The target is a DNA-binding protein from an unclassified Methylobacterium, and the sequence used may be a single domain of it. Its binding site is largely helical, a patch of aromatic and aliphatic side chains bordered by arginines.

Target sequence: MSDTENWLNSAEVRGRYRISAATLNRWDRDEALEFPAPMVINRRKLYPFSKLLTWERSQASAARRRATA

Starting design, a 92-residue minibinder: SLSPEDQETLFIFTVIAAVMRKEIQEYKKKPGVSKEDIKRLEELLAMANKGIAAMKDNPEEAKKDILKIEKENDEIIDRIVAKLDALAAANQ

In silico complex, binder last:
Amino acid sequence: MSDTENWLNSAEVRGRYRISAATLNRWDRDEALEFPAPMVINRRKLYPFSKLLTWERSQASAARRRATA
Amino acid sequence: SLSPEDQETLFIFTVIAAVMRKEIQEYKKKPGVSKEDIKRLEELLAMANKGIAAMKDNPEEAKKDILKIEKENDEIIDRIVAKLDALAAANQ
């Protein structure tokens, strides 16, 4: 695995989660979701992949806690 | 057992279901949100969890079901957000 951060653009993020552009914009703005903030360069949003993976694990962990009852 | 691609897809679906649950709790608290819309979102979450559980037995059908569930969920959320925006505009 590379030591450098991998960056995903908005289309790649939407494809990963199978969501619409409206939904991604909503996730970016919803503080309760704590979705990783993108870096904006030349009007393009770039999302750090390592933080996406960390966030995903956090969400899966919450779901698992409900399932283990 | 599931292929590596299907295992990743299953994982992503559990993330999506967790987000759906959080959004339901968030919007339940907001005044002006339709109880019928919340009830439908809760039904969609239950269906999504059933589809997730079905991934090991019938992954292609489960994936199709979950994608349809996501589409309806997105349409309802868009309607809720539009209503909340309208209420905010009416206040100032």

The binder meets the site with helices 1 and 3. All structures and binding effects described here are computed, not measured.

## Round 1

Val19→Met lengthens a binder helix 1 residue that rests against the target's Trp27, Leu33 and Trp55. The substitution is predicted to weaken binding. Methionine keeps these partners and also reaches Gln59, so the patch may simply suit a compact side chain better.

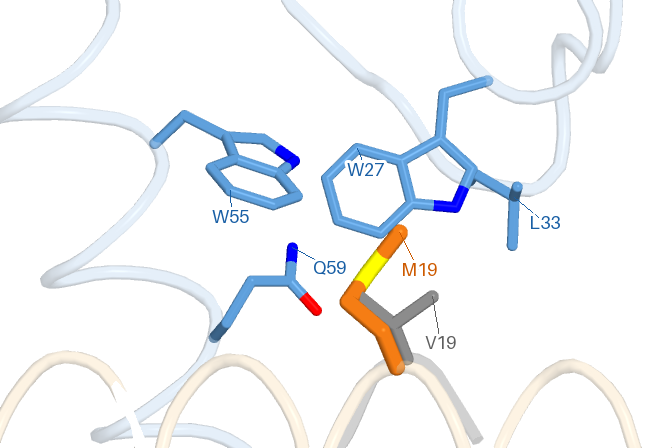
Val19→Met beside target Trp27, Leu33, Trp55 and Gln59, with the old side chain gray, the new one orange and the target's residues blue. The close-ups each come from a single predicted structure, whose polar contacts are dashed; some don't hold up in repeat predictions, and the text doesn't count them.

## Round 2

Glu8→Phe replaces a salt bridge to target Arg16, and Leu67→Ile alters a helix 3 contact with target Arg18. Together they come out far behind in the prediction. The binder cannot be placed reliably. Losing the charge pair is a plausible cause, but either substitution could be responsible.

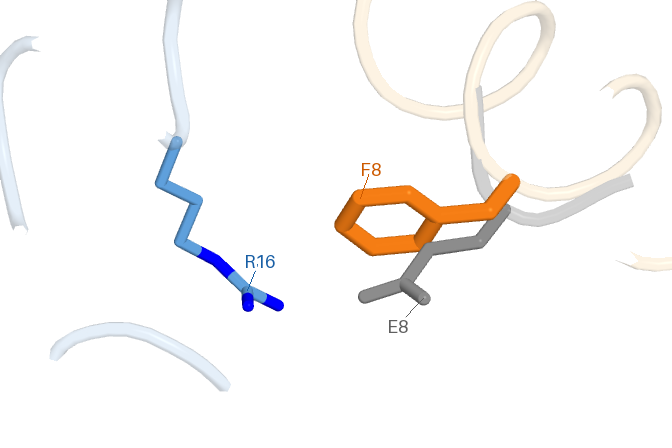
Glu8→Phe with target Arg16.

## Round 3

Val19→Ala shortens the side chain on the target's tryptophan patch, while Leu67→Arg changes the residue lying against target Arg18. The calculation strongly disfavors the pair. No dependable pose emerges. Alanine may leave a hollow, and the new arginine may repel the target's own.

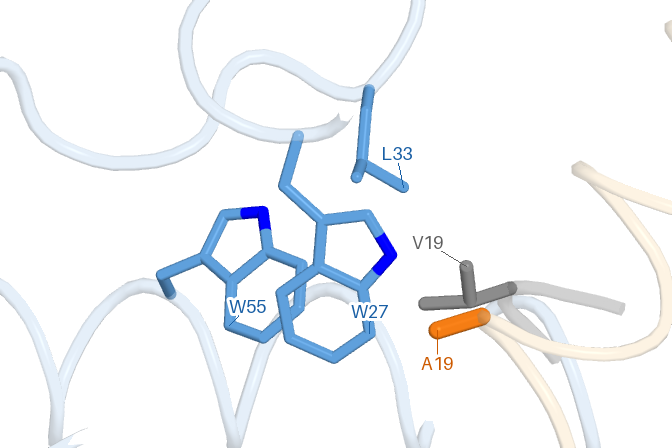
Val19→Ala with target Trp27, Leu33 and Trp55.

## Round 4

The binder's Ala18 touches target Gln59, and its Ile77 leans on target Arg26. Ala18→Ser with Ile77→Val is predicted to destabilize the complex greatly. The binding arrangement becomes uncertain, so contacts offer no explanation, though both new residues are less suited to helices than those they replace.

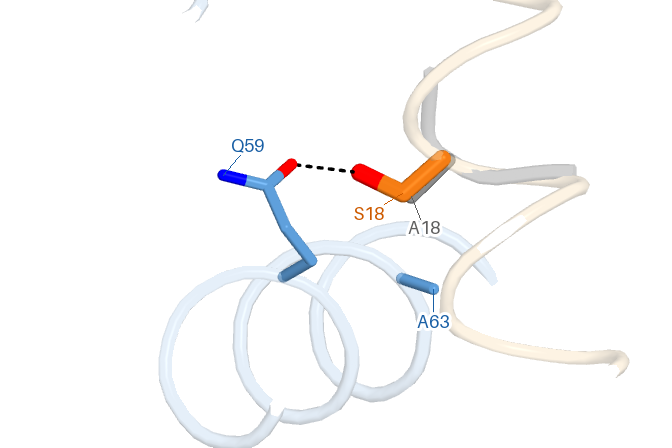
Ala18→Ser with target Gln59 and Ala63.

## Round 5

Phe13→Leu changes a residue that only grazes target Arg18, and Ile16→Leu reshapes one set against target Tyr17 and Trp27. Binding is predicted to weaken sharply. The model settles on no clear placement, and whether the smaller residue at 13 or the shifted branch at 16 matters more is unknown.

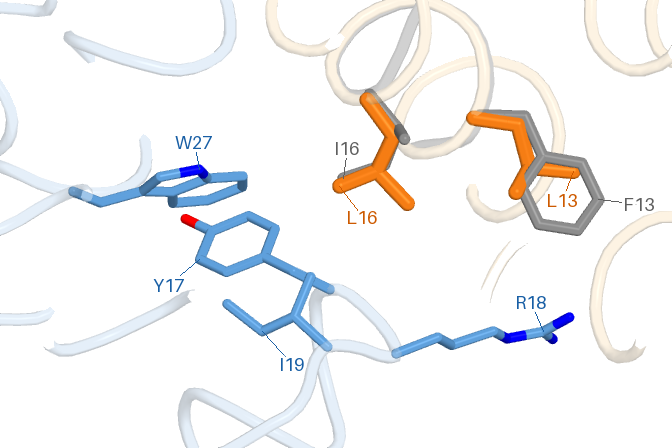
Ile16→Leu and Phe13→Leu with target Tyr17, Arg18, Ile19 and Trp27.

## Round 6

This round combines Val15→Tyr and Asp74→Ser. The valine nestles against target Trp55, Glu56 and Gln59, while the aspartate hydrogen-bonds to target Ser20 and Thr23 and forms a salt bridge with Arg26. The variant falls far behind in the prediction. Its pose is unreliable, perhaps because tyrosine crowds a snug position, serine cannot supply the charge, or both.

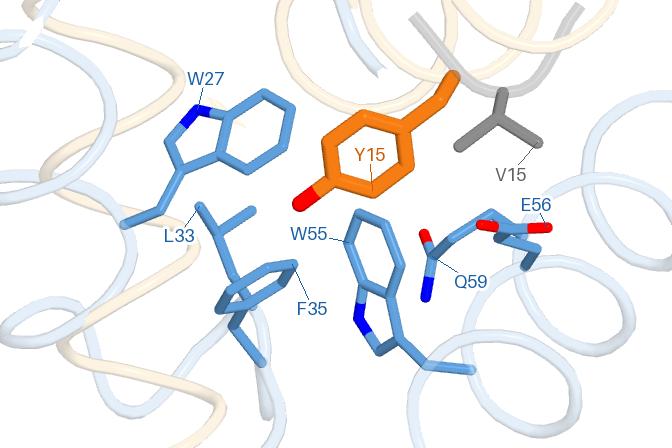
Val15→Tyr, laid onto the earlier design's pose, with target Trp27, Leu33, Phe35, Trp55, Glu56 and Gln59.

## Round 7

Phe11→Tyr adds a hydroxyl to the ring lying across target Glu56, Arg57 and Ala60, and Val19→Met is tried again on the tryptophan patch. The calculation disfavors the combination. Tyrosine stays against Glu56 and Ala60 and hydrogen-bonds to the Arg57 backbone, while methionine keeps valine's partners. Methionine alone was already unfavorable, so the tyrosine need not be at fault.

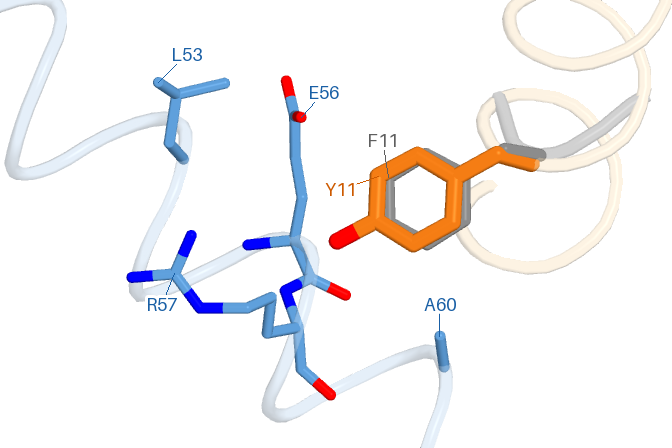
Phe11→Tyr with target Leu53, Glu56, Arg57 and Ala60.

## Round 8

Thr9→Ile and Phe13→Leu alter helix 1 residues that each brush target Arg18. They are predicted to destabilize the complex. Isoleucine remains in marginal contact, leucine has no consistent partner, and binder Asp74 loses its salt bridge to target Arg26. That distant loss suggests a shift in how the binder sits.

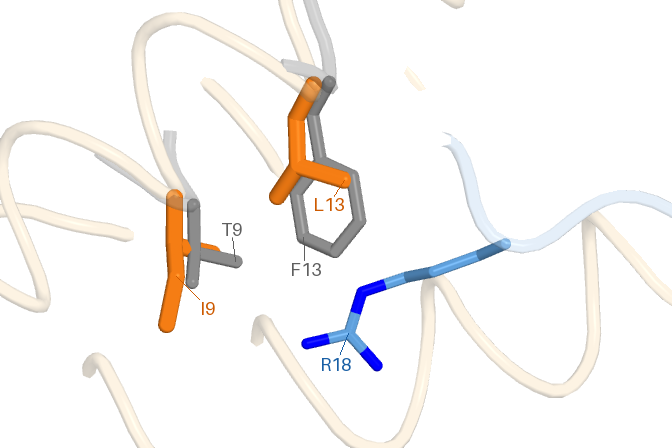
Thr9→Ile and Phe13→Leu with target Arg18.

## Round 9

Asp78→Asn removes the charge from a helix 3 residue that forms a salt bridge with target Arg26. The substitution comes out far ahead in the prediction and is carried forward in the best design so far. Asparagine holds Arg26 through a hydrogen bond instead. The binder's Glu23 and Asp74 already pair with that arginine, so a neutral amide may ease the crowding of negative charge while keeping a polar contact.

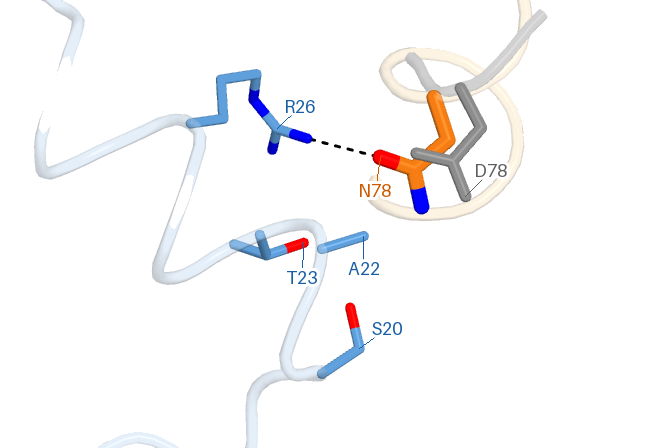
Asp78→Asn with target Ser20, Ala22, Thr23 and Arg26.

## Round 10

Phe11→Thr removes the ring that covers target Glu56, Arg57 and Ala60. A large weakening of binding is predicted. Threonine makes no lasting contact, although binder Ile12 now meets target Arg16 and binder Thr14 meets target Ala60. These additions apparently cannot replace the broad surface of the ring.

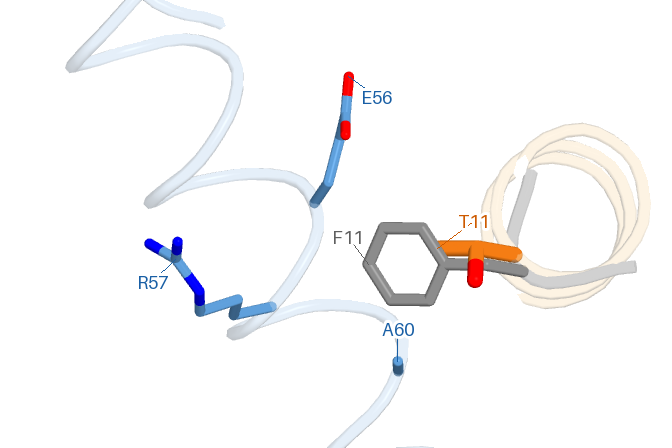
Phe11→Thr with target Glu56, Arg57 and Ala60.

## Round 11

Arg21→Tyr replaces a binder arginine that lies against target Arg66, close to its like charge. The prediction is essentially unchanged, and Arg21 stays. Tyrosine keeps the contact without the repulsion, and binder Ile12 picks up target Arg16. The clash of charges probably costs little, perhaps because water screens it.

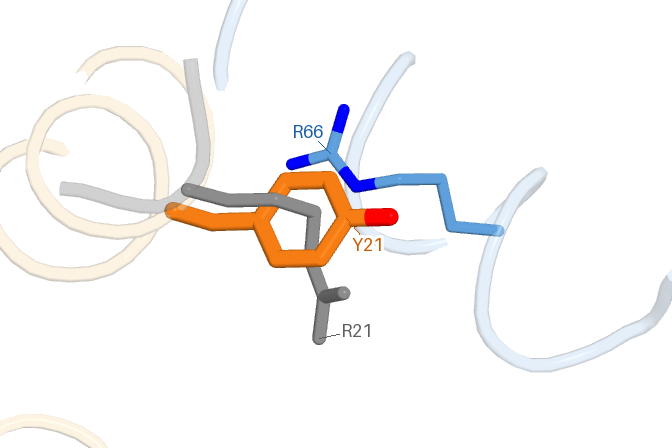
Arg21→Tyr with target Arg66.

## Round 12

Val19→Leu enlarges the residue on the tryptophan patch, and Asn78→Gln lengthens the amide bonded to target Arg26. This pairing is heavily disfavored by the calculation. No trustworthy pose is found. Each side chain gains a carbon, and either might overshoot its partners.

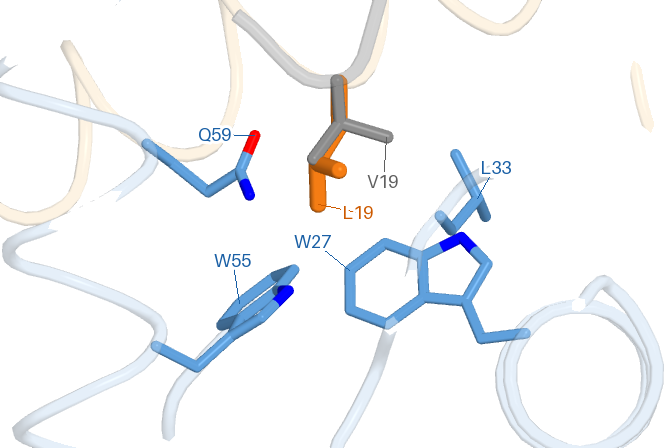
Val19→Leu with target Trp27, Leu33, Trp55 and Gln59.

## Round 13

Val19→Ile changes the residue facing target Trp27, Leu33 and Trp55, while Tyr27→His changes a binder residue that skims target Arg26 and Asp30. The variant comes out behind in the prediction. Isoleucine keeps valine's partners, histidine has no stable contact, and binder Val81 gains one with target Arg26. The result fits a tight size preference at position 19, but the histidine could also explain it.

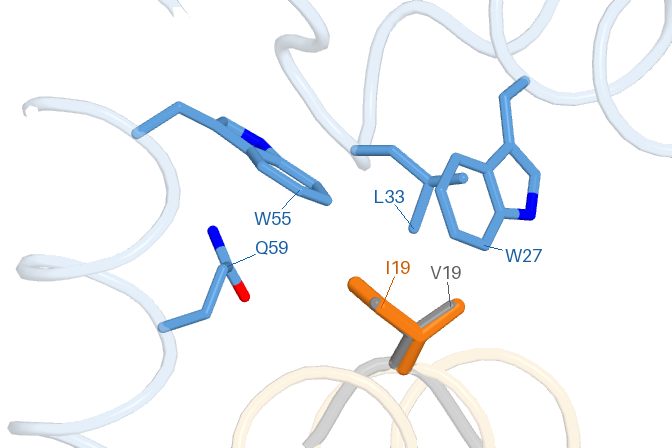
Val19→Ile with target Trp27, Leu33, Trp55 and Gln59.

## Round 14

Glu26→Leu removes a binder acid that sits near the target's similarly charged Asp30. It is predicted to destabilize the complex. Leucine hardly reaches Asp30, and binder Ile12 gains contact with target Arg16. The contacts do not explain the loss, though glutamate may suit a wet edge of this arginine-rich target better than a hydrophobic residue does.

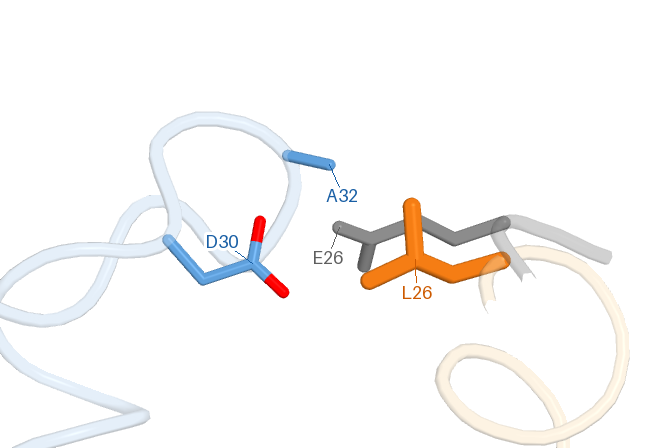
Glu26→Leu with target Asp30 and Ala32.

## Round 15

Arg21→Glu reverses the charge next to target Arg66. It comes with Asp74→Leu, at a residue that hydrogen-bonds to target Thr23 and pairs with Arg26. The calculation disfavors the result.

Glutamate rests on Arg66, while leucine only brushes target Ser20, Ala22, Thr23 and Arg26, and binder Asn78 loses its bond to Arg26. On helix 1, Thr9 gains a hydrogen bond to target Arg18, Ile12 meets target Arg16, and Glu23 moves near the like charge of target Asp30. Disruption of the polar network around Arg26 is the likeliest cost.

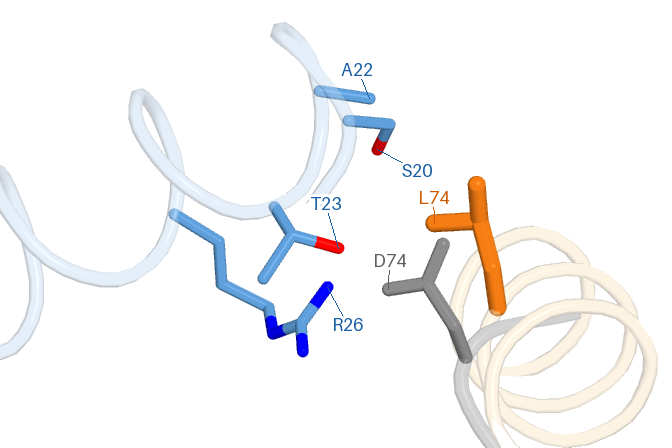
Asp74→Leu with target Ser20, Ala22, Thr23 and Arg26.

## Round 16

Ile77→Asp puts an acid in place of a nonpolar contact with target Arg26. Binding is predicted to weaken greatly. Aspartate keeps the contact and adds a salt bridge, binder Val81 joins in, and binder Glu26 is no longer close to target Asp30. However, Asn78 loses its hydrogen bond to Arg26. As round 9 suggested, this arginine may already have as many acidic neighbors as it can use.

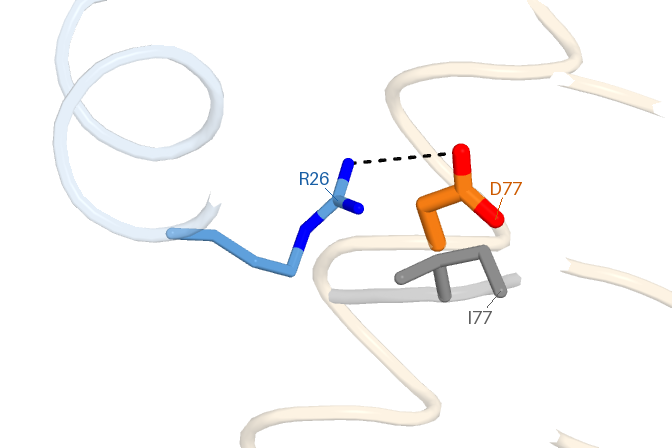
Ile77→Asp with target Arg26.

## Round 17

Arg21→Glu is now tried alone, at the position that touches target Arg66. It comes out about level in the prediction and is not adopted. Glutamate keeps the contact and forms a salt bridge, so charge here seems to matter little. This also points to Asp74→Leu as the costly substitution in round 15.

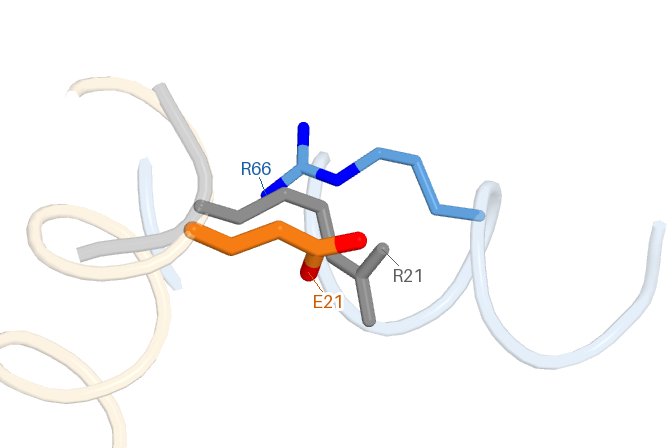
Arg21→Glu with target Arg66.

## Round 18

Ile16→Arg replaces the binder residue set against target Tyr17 and Trp27, and Ile77→Val trims the one on target Arg26. The pair is predicted to strengthen binding, and both are kept.

The new arginine still lies against Trp27 and hydrogen-bonds to the Tyr17 backbone, probably using its aliphatic stem for one and its charged tip for the other. Valine keeps its contact with Arg26, now joined by binder Val81. Binder Tyr27 gains a hydrogen bond to target Asp30, while Asp74 loses its bond to target Thr23. Neither substitution was tried alone, so the credit cannot be divided.

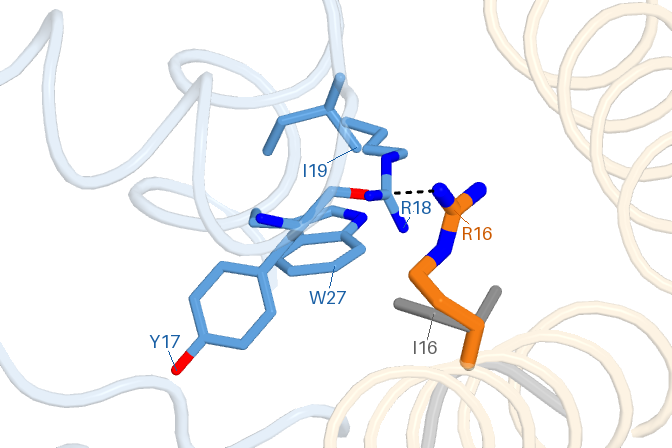
Ile16→Arg with target Tyr17, Arg18, Ile19 and Trp27.

## The final design

The best design overall carries Ile16→Arg, Ile77→Val and Asp78→Asn. It comes out far ahead of the starting design in the prediction, and its interface is modelled with confidence.

Final sequence: SLSPEDQETLFIFTVRAAVMRKEIQEYKKKPGVSKEDIKRLEELLAMANKGIAAMKDNPEEAKKDILKIEKENDEIVNRIVAKLDALAAANQ

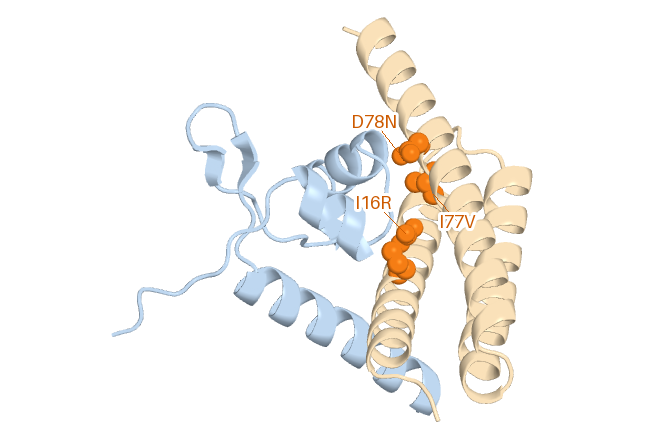
The whole final complex, with the target pale blue, the binder pale orange and the side chains that differ from the start as orange spheres.

## What this target wants from a binder

On helix 1, the predictions favor a broad aromatic ring at binder position 11, over target Glu56, Arg57 and Ala60, and a compact valine at 19, against target Trp27, Leu33 and Trp55. Every variant that changed Val19 fell behind, though only methionine was tried alone. Arginine at 16, spanning target Trp27 and the Tyr17 backbone, is favored in combination with valine at 77. The binder's Glu8, Val15 and Ala18 are sensible to keep, although they were changed only alongside other residues.

Around target Arg26, the predictions favor a mixed setting: acids at binder positions 23 and 74, nonpolar side chains at 77 and 81, and a neutral asparagine at 78. In the final model that asparagine also bonds to target Thr23, and binder Asp85 pairs with target Arg29. Position 21 tolerates arginine, tyrosine or glutamate.

The calculations argue against shrinking position 11, enlarging 19, placing leucine at 26 or 74, or crowding further acids around target Arg26. An added salt bridge or a removed repulsion is not enough, by itself, to strengthen predicted binding.